Scientist: The binder covers a surface of a bacterial ester cyclase where two helices and nearby strands and loops present hydrophobic side chains bordered by charged ones.

The target sequence is: MSLDENREVVRLYSDELWGAGRIELIEQLFAPDFVDRHPDAIPDRPPGRKGIKHDVERVRGMFPDFAMKTEEIICEDDRAGLFWSATASQAATGKQITMSGMQIFRLRDGQIVERWSVFDRAGVMRQLGAG

The starting 75-residue minibinder is: MNKYEKIYKKYLPKNTDLVEEILEAADEGDFSELKELLKEAADKPGGEELANLISFIVLFDGDYEEYAEYLEKNQ

Computed backbone of the complex, before any changes:
Amino acid sequence: MSLDENREVVRLYSDELWGAGRIELIEQLFAPDFVDRHPDAIPDRPPGRKGIKHDVERVRGMFPDFAMKTEEIICEDDRAGLFWSATASQAATGKQITMSGMQIFRLRDGQIVERWSVFDRAGVMRQLGAG
Amino acid sequence: MNKYEKIYKKYLPKNTDLVEEILEAADEGDFSELKELLKEAADKPGGEELANLISFIVLFDGDYEEYAEYLEKNQ
Repeated sequence: MSLDENREVVRLYSDELWGAGRIELIEQLFAPDFVDRHPDAIPDRPPGRKGIKHDVERVRGMFPDFAMKTEEIICEDDRAGLFWSATASQAATGKQITMSGMQIFRLRDGQIVERWSVFDRAGVMRQLGAG
Repeated sequence: MNKYEKIYKKYLPKNTDLVEEILEAADEGDFSELKELLKEAADKPGGEELANLISFIVLFDGDYEEYAEYLEKNQ
């Protein structure tokens, strides 16, 4: 397992899947047994790969101008960390929202098998509440 | 009613038809329609706050109670 391969998987996840909405990459980037360890998972969210599709379609559907920037990628052994920032516009008000977040990934054979996520939800709440 | 039911009674109590359309669009994931409905709501009293709350919930697939608590503490 190459650190360069793992870094490229995370880059594609951030820049192409999320940044460009390339949903077709999900089967390339995620293992069929992928488990999302997201602490905010709700009962209605589909598990595994379908949850990733649900997330991307939800965010980019509501915010068509969603733009994501890869800030930093670090890799060691079968783990990778991603720090990102993003912008989106709230259509109802024209307000621009900025946000950031981090993931830790576990990878196997060039595919993501686990994901942990943290988002700056408080920052977004403050921006939406200032209206 | 769906997971948004508690919200509409606080923000748009007089706009029952519009609120029902918003809740249906949100539940179905019809984001094109949802965006247009939220634009319409934002022109009414309390509607901008509803649009902000729905946007937060959609963005984070989230617990609407977290954002509602934030608003209570900071309003």

Colleague: The structures and binding effects here are all computed, not measured. Each candidate mutates the best binder so far, the reference, and is compared with it.

Scientist: Binder K39, in helix 3, rests against target A91. Is K to N at position 39 a gain-of-affinity mutation?

Colleague: No, predicted affinity is about unchanged, so K39 stays. N39 keeps that contact and hydrogen-bonds to the target's A92 backbone, but binder K35 loses its bond to target G61, perhaps cancelling the gain.

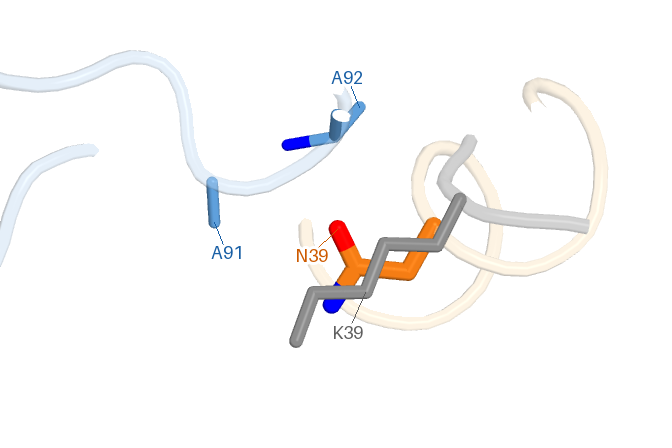
K to N at position 39, with the old side chain gray, the new one orange, and target A91 and A92 blue. Only one of the repeated predictions is pictured each time, with dashes for its possible hydrogen bonds; some don't hold up in repeat predictions, and the text doesn't count them.

Scientist: Binder G29, in a loop, has no stable contact. What is your best estimate: does G to R at position 29 strengthen, weaken or preserve binding?

Colleague: Strengthens, by this estimate, and this becomes the reference. R29 lies against target H54 and hydrogen-bonds to its side chain and backbone. Arginine's length probably gives the loop a reach it lacked.

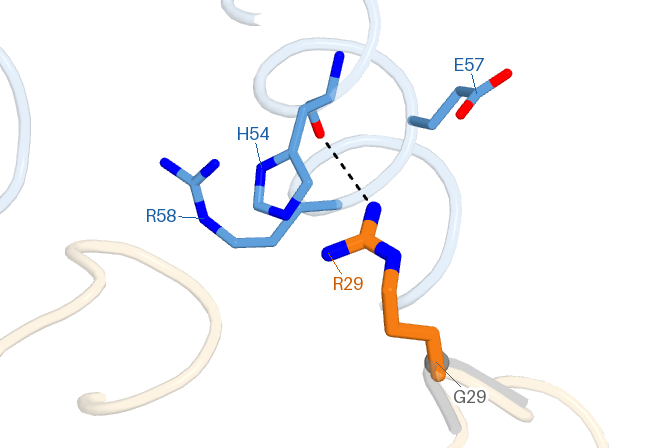
G to R at position 29, with target H54, E57 and R58.

Scientist: Take R to N at position 29, D to Y at position 61 and Y to W at position 67. Binder R29 holds target H54, loop residue D61 touches target D40 and I42 and pairs with R58, and the binder's Y67 has no steady partner. True or false: binding changes very little.

Colleague: False; predicted binding deteriorates sharply, and the reference stands. The candidate cannot be placed reliably on the target, and no single mutation can be blamed.

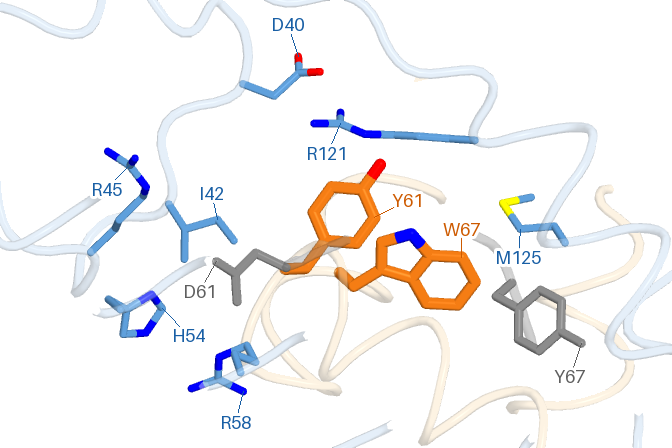
D to Y at position 61 and Y to W at position 67, with target residues including I42, R58 and M125.

Scientist: Binder V58, in helix 4, touches target M62 and R58, its backbone bonding to the latter. Does V to D at position 58 gain affinity?

Colleague: No, it greatly reduces predicted affinity, so valine stays. No dependable bound structure emerges. Burying a charge against methionine is plausibly too costly, even with an arginine nearby.

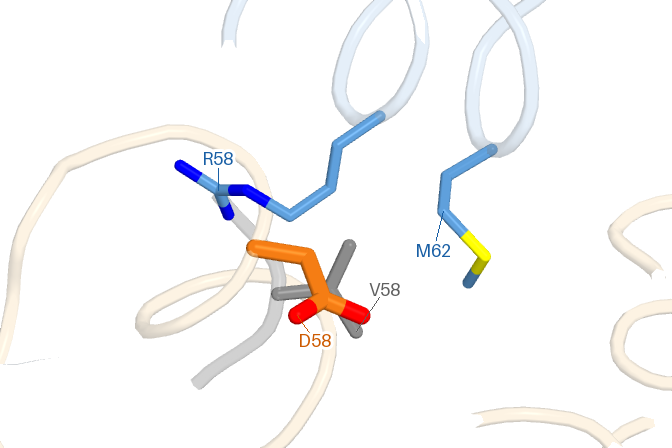
V to D at position 58, with target R58 and M62.

Scientist: Binder F31 touches target R58, G61 and M62, binder K35 meets the last two, and binder D61 pairs with target R58. How do you estimate F to L at position 31, K to Q at position 35 and D to T at position 61 together?

Colleague: They weaken binding, by this estimate, and are dropped. On the target, L31 reaches only G61, Q35 bonds to the M62 backbone, and T61 loses the R58 salt bridge. Binder R29 also releases target H54. Any of these losses might contribute.

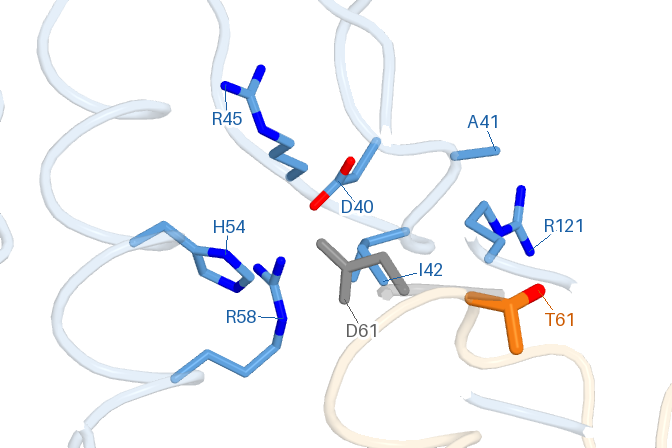
D to T at position 61, with target residues including A41, I42 and R58.

Scientist: Binder G62 is a loop residue without a lasting target contact. True or false: G to S at position 62 changes binding very little.

Colleague: False; modelled binding deteriorates severely, with no trustworthy placement, so glycine stays. Contacts don't explain this. The loop may need a backbone shape that glycine adopts more easily.

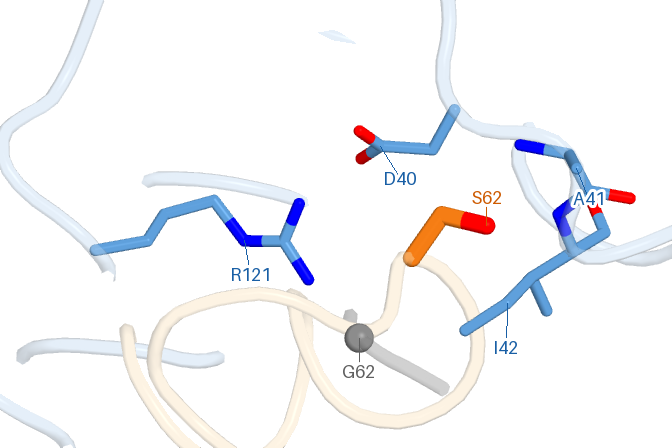
G to S at position 62, laid onto the reference pose, with target D40, A41, I42 and R121.

Scientist: Binder Y67, in helix 5, has no consistent partner. Is Y to F at position 67 a gain-of-affinity mutation?

Colleague: Yes, predicted affinity improves, and F67 is carried forward. It settles against target M125, L128 and G129, while binder R29 gains a salt bridge to target E57. Shedding the hydroxyl likely suits the ring to this nonpolar patch.

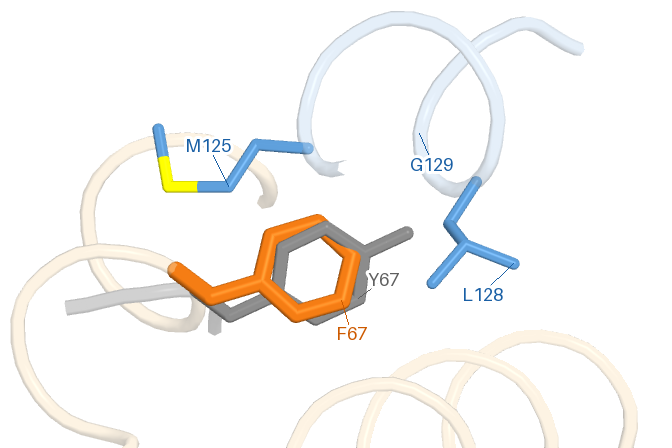
Y to F at position 67, with target M125, L128 and G129.

Scientist: Binder R29 now engages target H54 and E57. Would R to G at position 29 strengthen, weaken or preserve binding?

Colleague: Weaken it greatly, by this estimate, so arginine stays. Glycine keeps neither contact, and a new salt bridge from binder D63 to target R121 apparently cannot compensate.

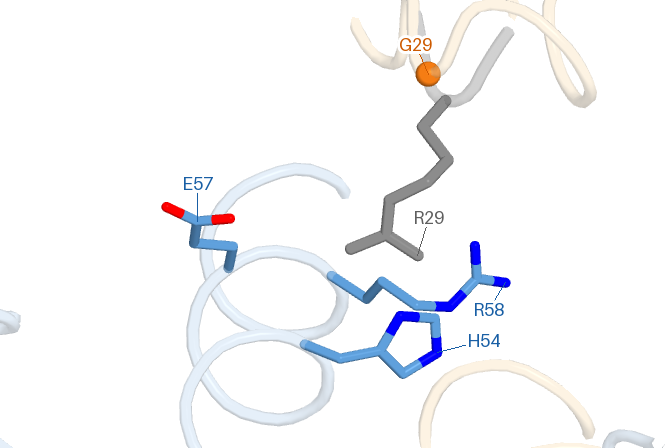
R to G at position 29, with target H54, E57 and R58.

Scientist: Binder L38, in helix 3, only grazes target M62 and A92. True or false: L to E at position 38 changes binding very little.

Colleague: False; predicted binding improves greatly, giving a new reference. E38 sits against both residues and hydrogen-bonds to the target backbone at A91 and A92. Backbone NH groups are good partners for a carboxylate, which probably anchors this edge. The gain comes despite binder R29 letting go of target H54.

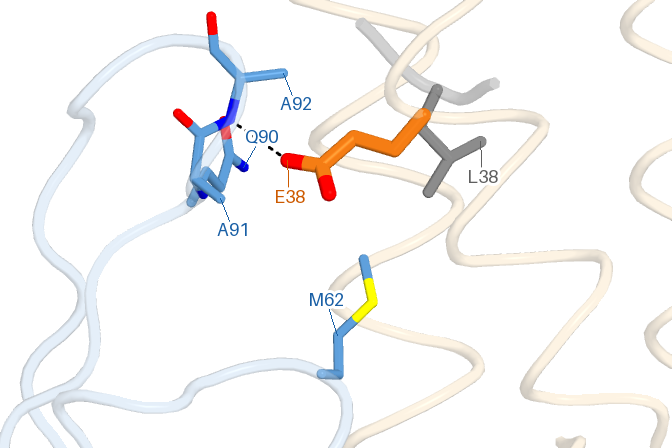
L to E at position 38, with target M62, Q90, A91 and A92.

Scientist: Binder Y70, in helix 5, leans on target M125 and R126. Does Y to F at position 70 raise affinity?

Colleague: No, computed affinity is essentially unchanged, and the reference stands. F70 touches the same residues, suggesting that the hydroxyl adds little.

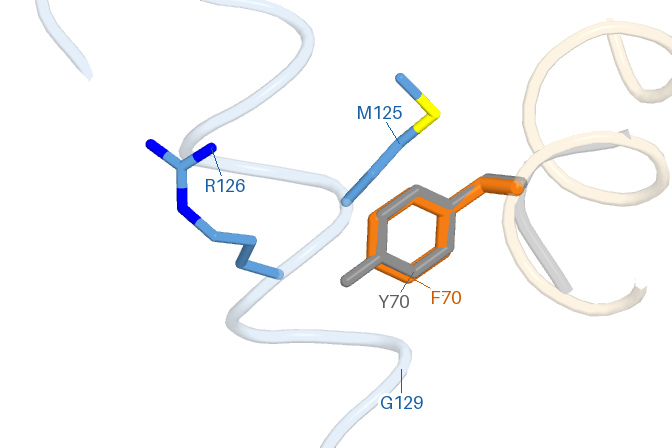
Y to F at position 70, with target M125, R126 and G129.

Scientist: Consider D to E at position 17, F to V at position 56 and Y to F at position 70. Binder D17, in helix 2, has no regular contact, F56 touches target M125 and L128, and binder Y70 meets target M125 and R126. Your best estimate?

Colleague: Binding strengthens, by this estimate, and all three enter the reference. E17 still has no partner, V56 touches only target L128, and F70 keeps its contacts. Binder F60 now reaches target M125, and binder R29 bonds to target H54 again. The smaller valine may make room for F60, but its effect isn't isolated.

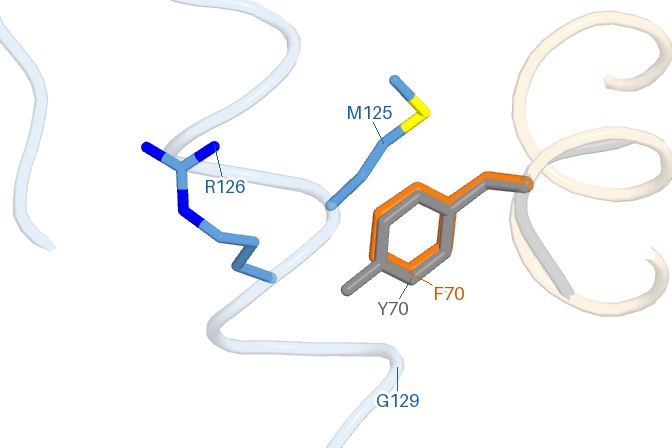
Y to F at position 70, with target M125, R126 and G129.

Scientist: Binder E38 bonds to the target's A91 and A92 backbone. True or false: E to L at position 38 changes binding very little.

Colleague: False; predicted binding deteriorates steeply, so glutamate stays. Leucine merely brushes target M62 and A92, and its side chain cannot hydrogen-bond, supporting the idea of a polar anchor.

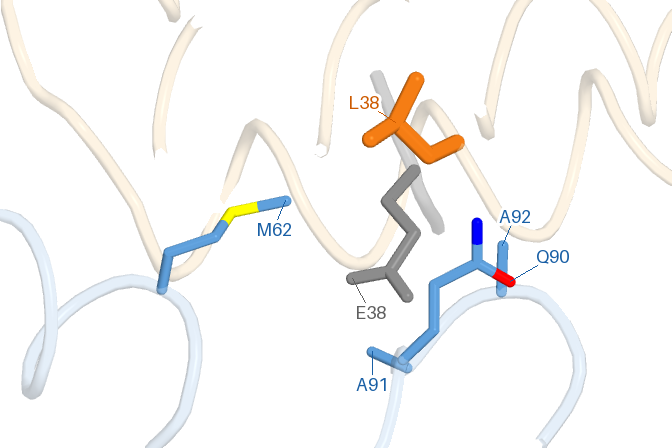
E to L at position 38, with target M62, Q90, A91 and A92.

Scientist: Binder A51, in helix 4, bonds through its backbone to target Q90. Is A to L at position 51 a gain-of-affinity mutation?

Colleague: No, expected affinity is much the same, and alanine stays. Leucine skims target Q90, A92 and T93, while binder E38 loses its bond to target A91. The added bulk seems to find no useful pocket.

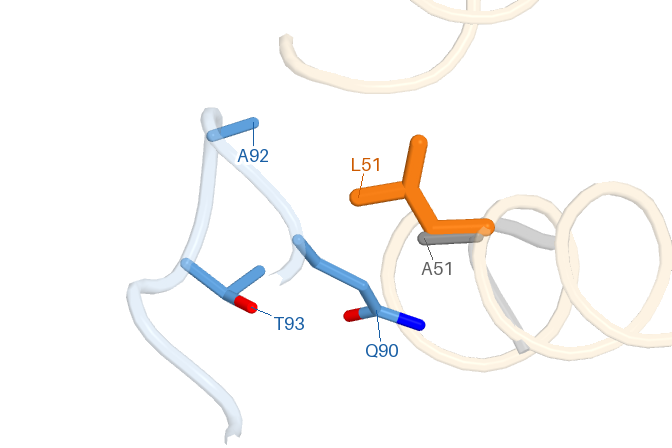
A to L at position 51, with target Q90, A92 and T93.

Scientist: Binder E66, in helix 5, forms a salt bridge with target R121 and touches M125. Does E to K at position 66 strengthen, weaken or preserve binding?

Colleague: Weakens, by this estimate, so E66 is kept. Lysine still touches target M125 but puts a positive charge beside R121, probably turning attraction into repulsion.

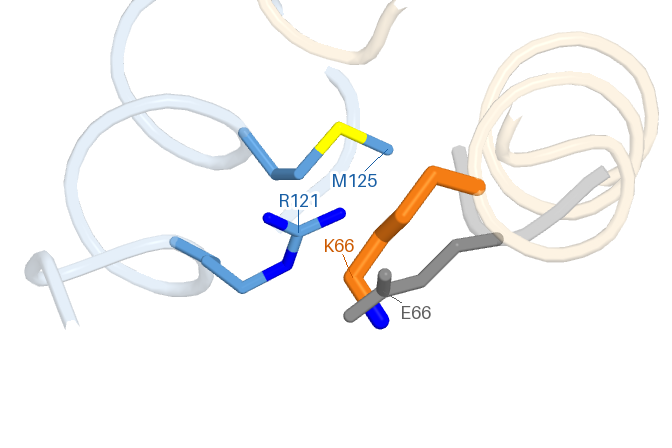
E to K at position 66, with target R121 and M125.

Scientist: Binder D61 bonds to target H54 and pairs with R58, but lies near the target's negative D55. True or false: D to Q at position 61 changes binding very little.

Colleague: True, as predicted here, and the reference stands. Q61 bonds to the target's D40 backbone and touches I42 and R58. That bond and the relief of repulsion may offset the lost interactions.

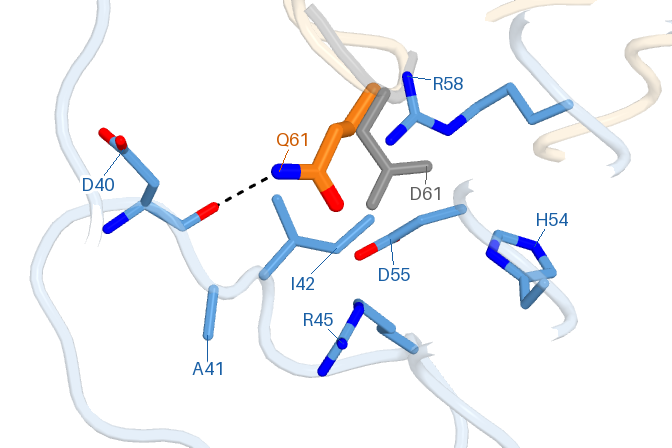
D to Q at position 61, with target residues including D40, I42, D55 and R58.

Scientist: Binder E38 holds the target's A91 and A92 backbone, binder L59 nestles against target F63, I97 and M99, and binder D61 engages target H54 and R58. Do E to H at position 38, L to K at position 59 and D to N at position 61 together gain affinity?

Colleague: No, they drastically reduce predicted affinity, and none is kept. The binding arrangement is too uncertain to read. Burying lysine or losing the glutamate anchor could be responsible, but the effects can't be separated.

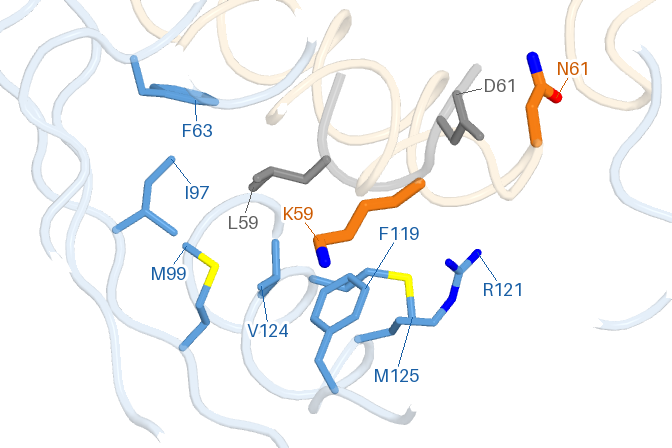
L to K at position 59 and D to N at position 61, laid onto the reference pose, with target residues including F63, I97 and M99.

Scientist: Binder S55, in helix 4, touches target F63 and hydrogen-bonds to Q90. What is your estimate for S to A at position 55?

Colleague: It preserves binding, by this estimate, and serine stays. Alanine keeps the contact with target F63 without the hydrogen bond, so a small side chain may be enough.

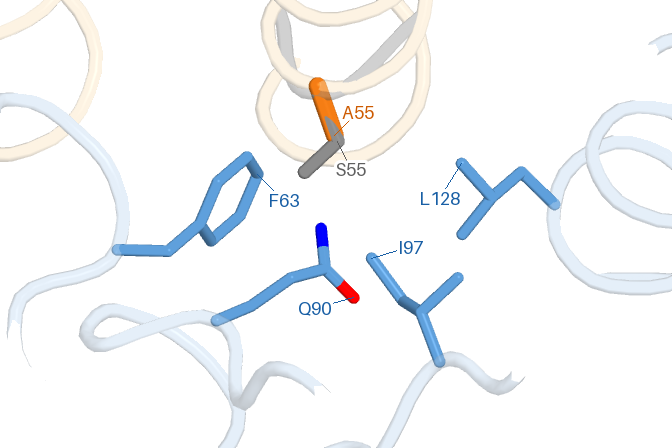
S to A at position 55, with target F63, Q90, I97 and L128.

Scientist: Binder V56, in helix 4, touches target L128. True or false: V to Y at position 56 changes binding very little.

Colleague: False; modelled binding deteriorates, so valine stays. Tyrosine touches target R121, M125 and L128 and bonds to R121, yet binder F60 loses target M125. That contact is also missing with phenylalanine at position 56, so a large ring may crowd its neighbour.

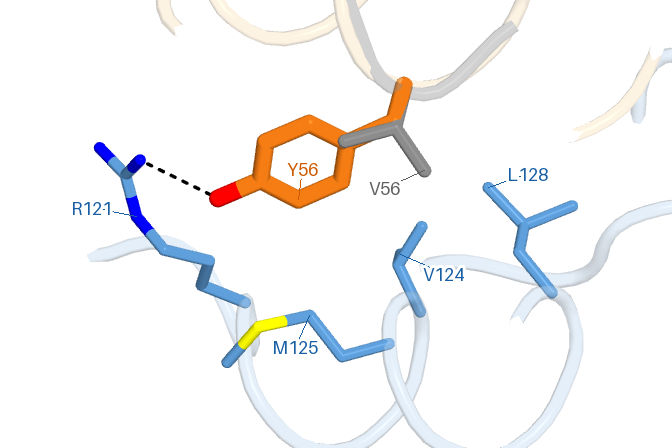
V to Y at position 56, with target R121, V124, M125 and L128.

Scientist: Which candidate is best overall?

Colleague: The one combining D to E at position 17, G to R at position 29, L to E at position 38, F to V at position 56, and Y to F at positions 67 and 70. It is predicted to bind far better than the start, with a confidently modelled interface.

Its sequence is: MNKYEKIYKKYLPKNTELVEEILEAADERDFSELKELEKEAADKPGGEELANLISVIVLFDGDYEEFAEFLEKNQ

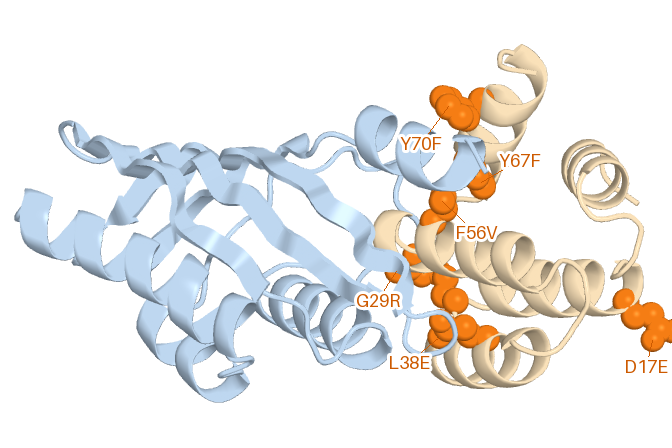
The final complex, with the target pale blue, the binder pale orange and side chains that differ from the start as orange spheres.

Scientist: What does this target want from a binder?

Colleague: The predictions favor a hydrophobic core. Binder V58 and L59 cover target M62, F63, I97 and M99, while binder F60 and F67 cover target F119, V124, M125 and L128. Alongside them, binder position 56 does better with valine than tyrosine, position 55 accepts serine or alanine, and position 70 accepts tyrosine or phenylalanine.

Around that core, they favor well-placed polar groups: glutamate at binder position 38 for the target's A91 and A92 backbone, arginine at position 29 near target H54, and an acidic residue at position 66 facing target R121. Binder position 61, beside target R58, takes aspartate or glutamine.

They disfavor aspartate at binder position 58, lysine at 66, serine in place of the loop glycine at 62 and, less certainly, a charge at 59. Extra bulk or another hydrogen bond does not by itself improve predicted binding; a side chain seems to help when it suits its patch of the target and leaves room for its neighbours.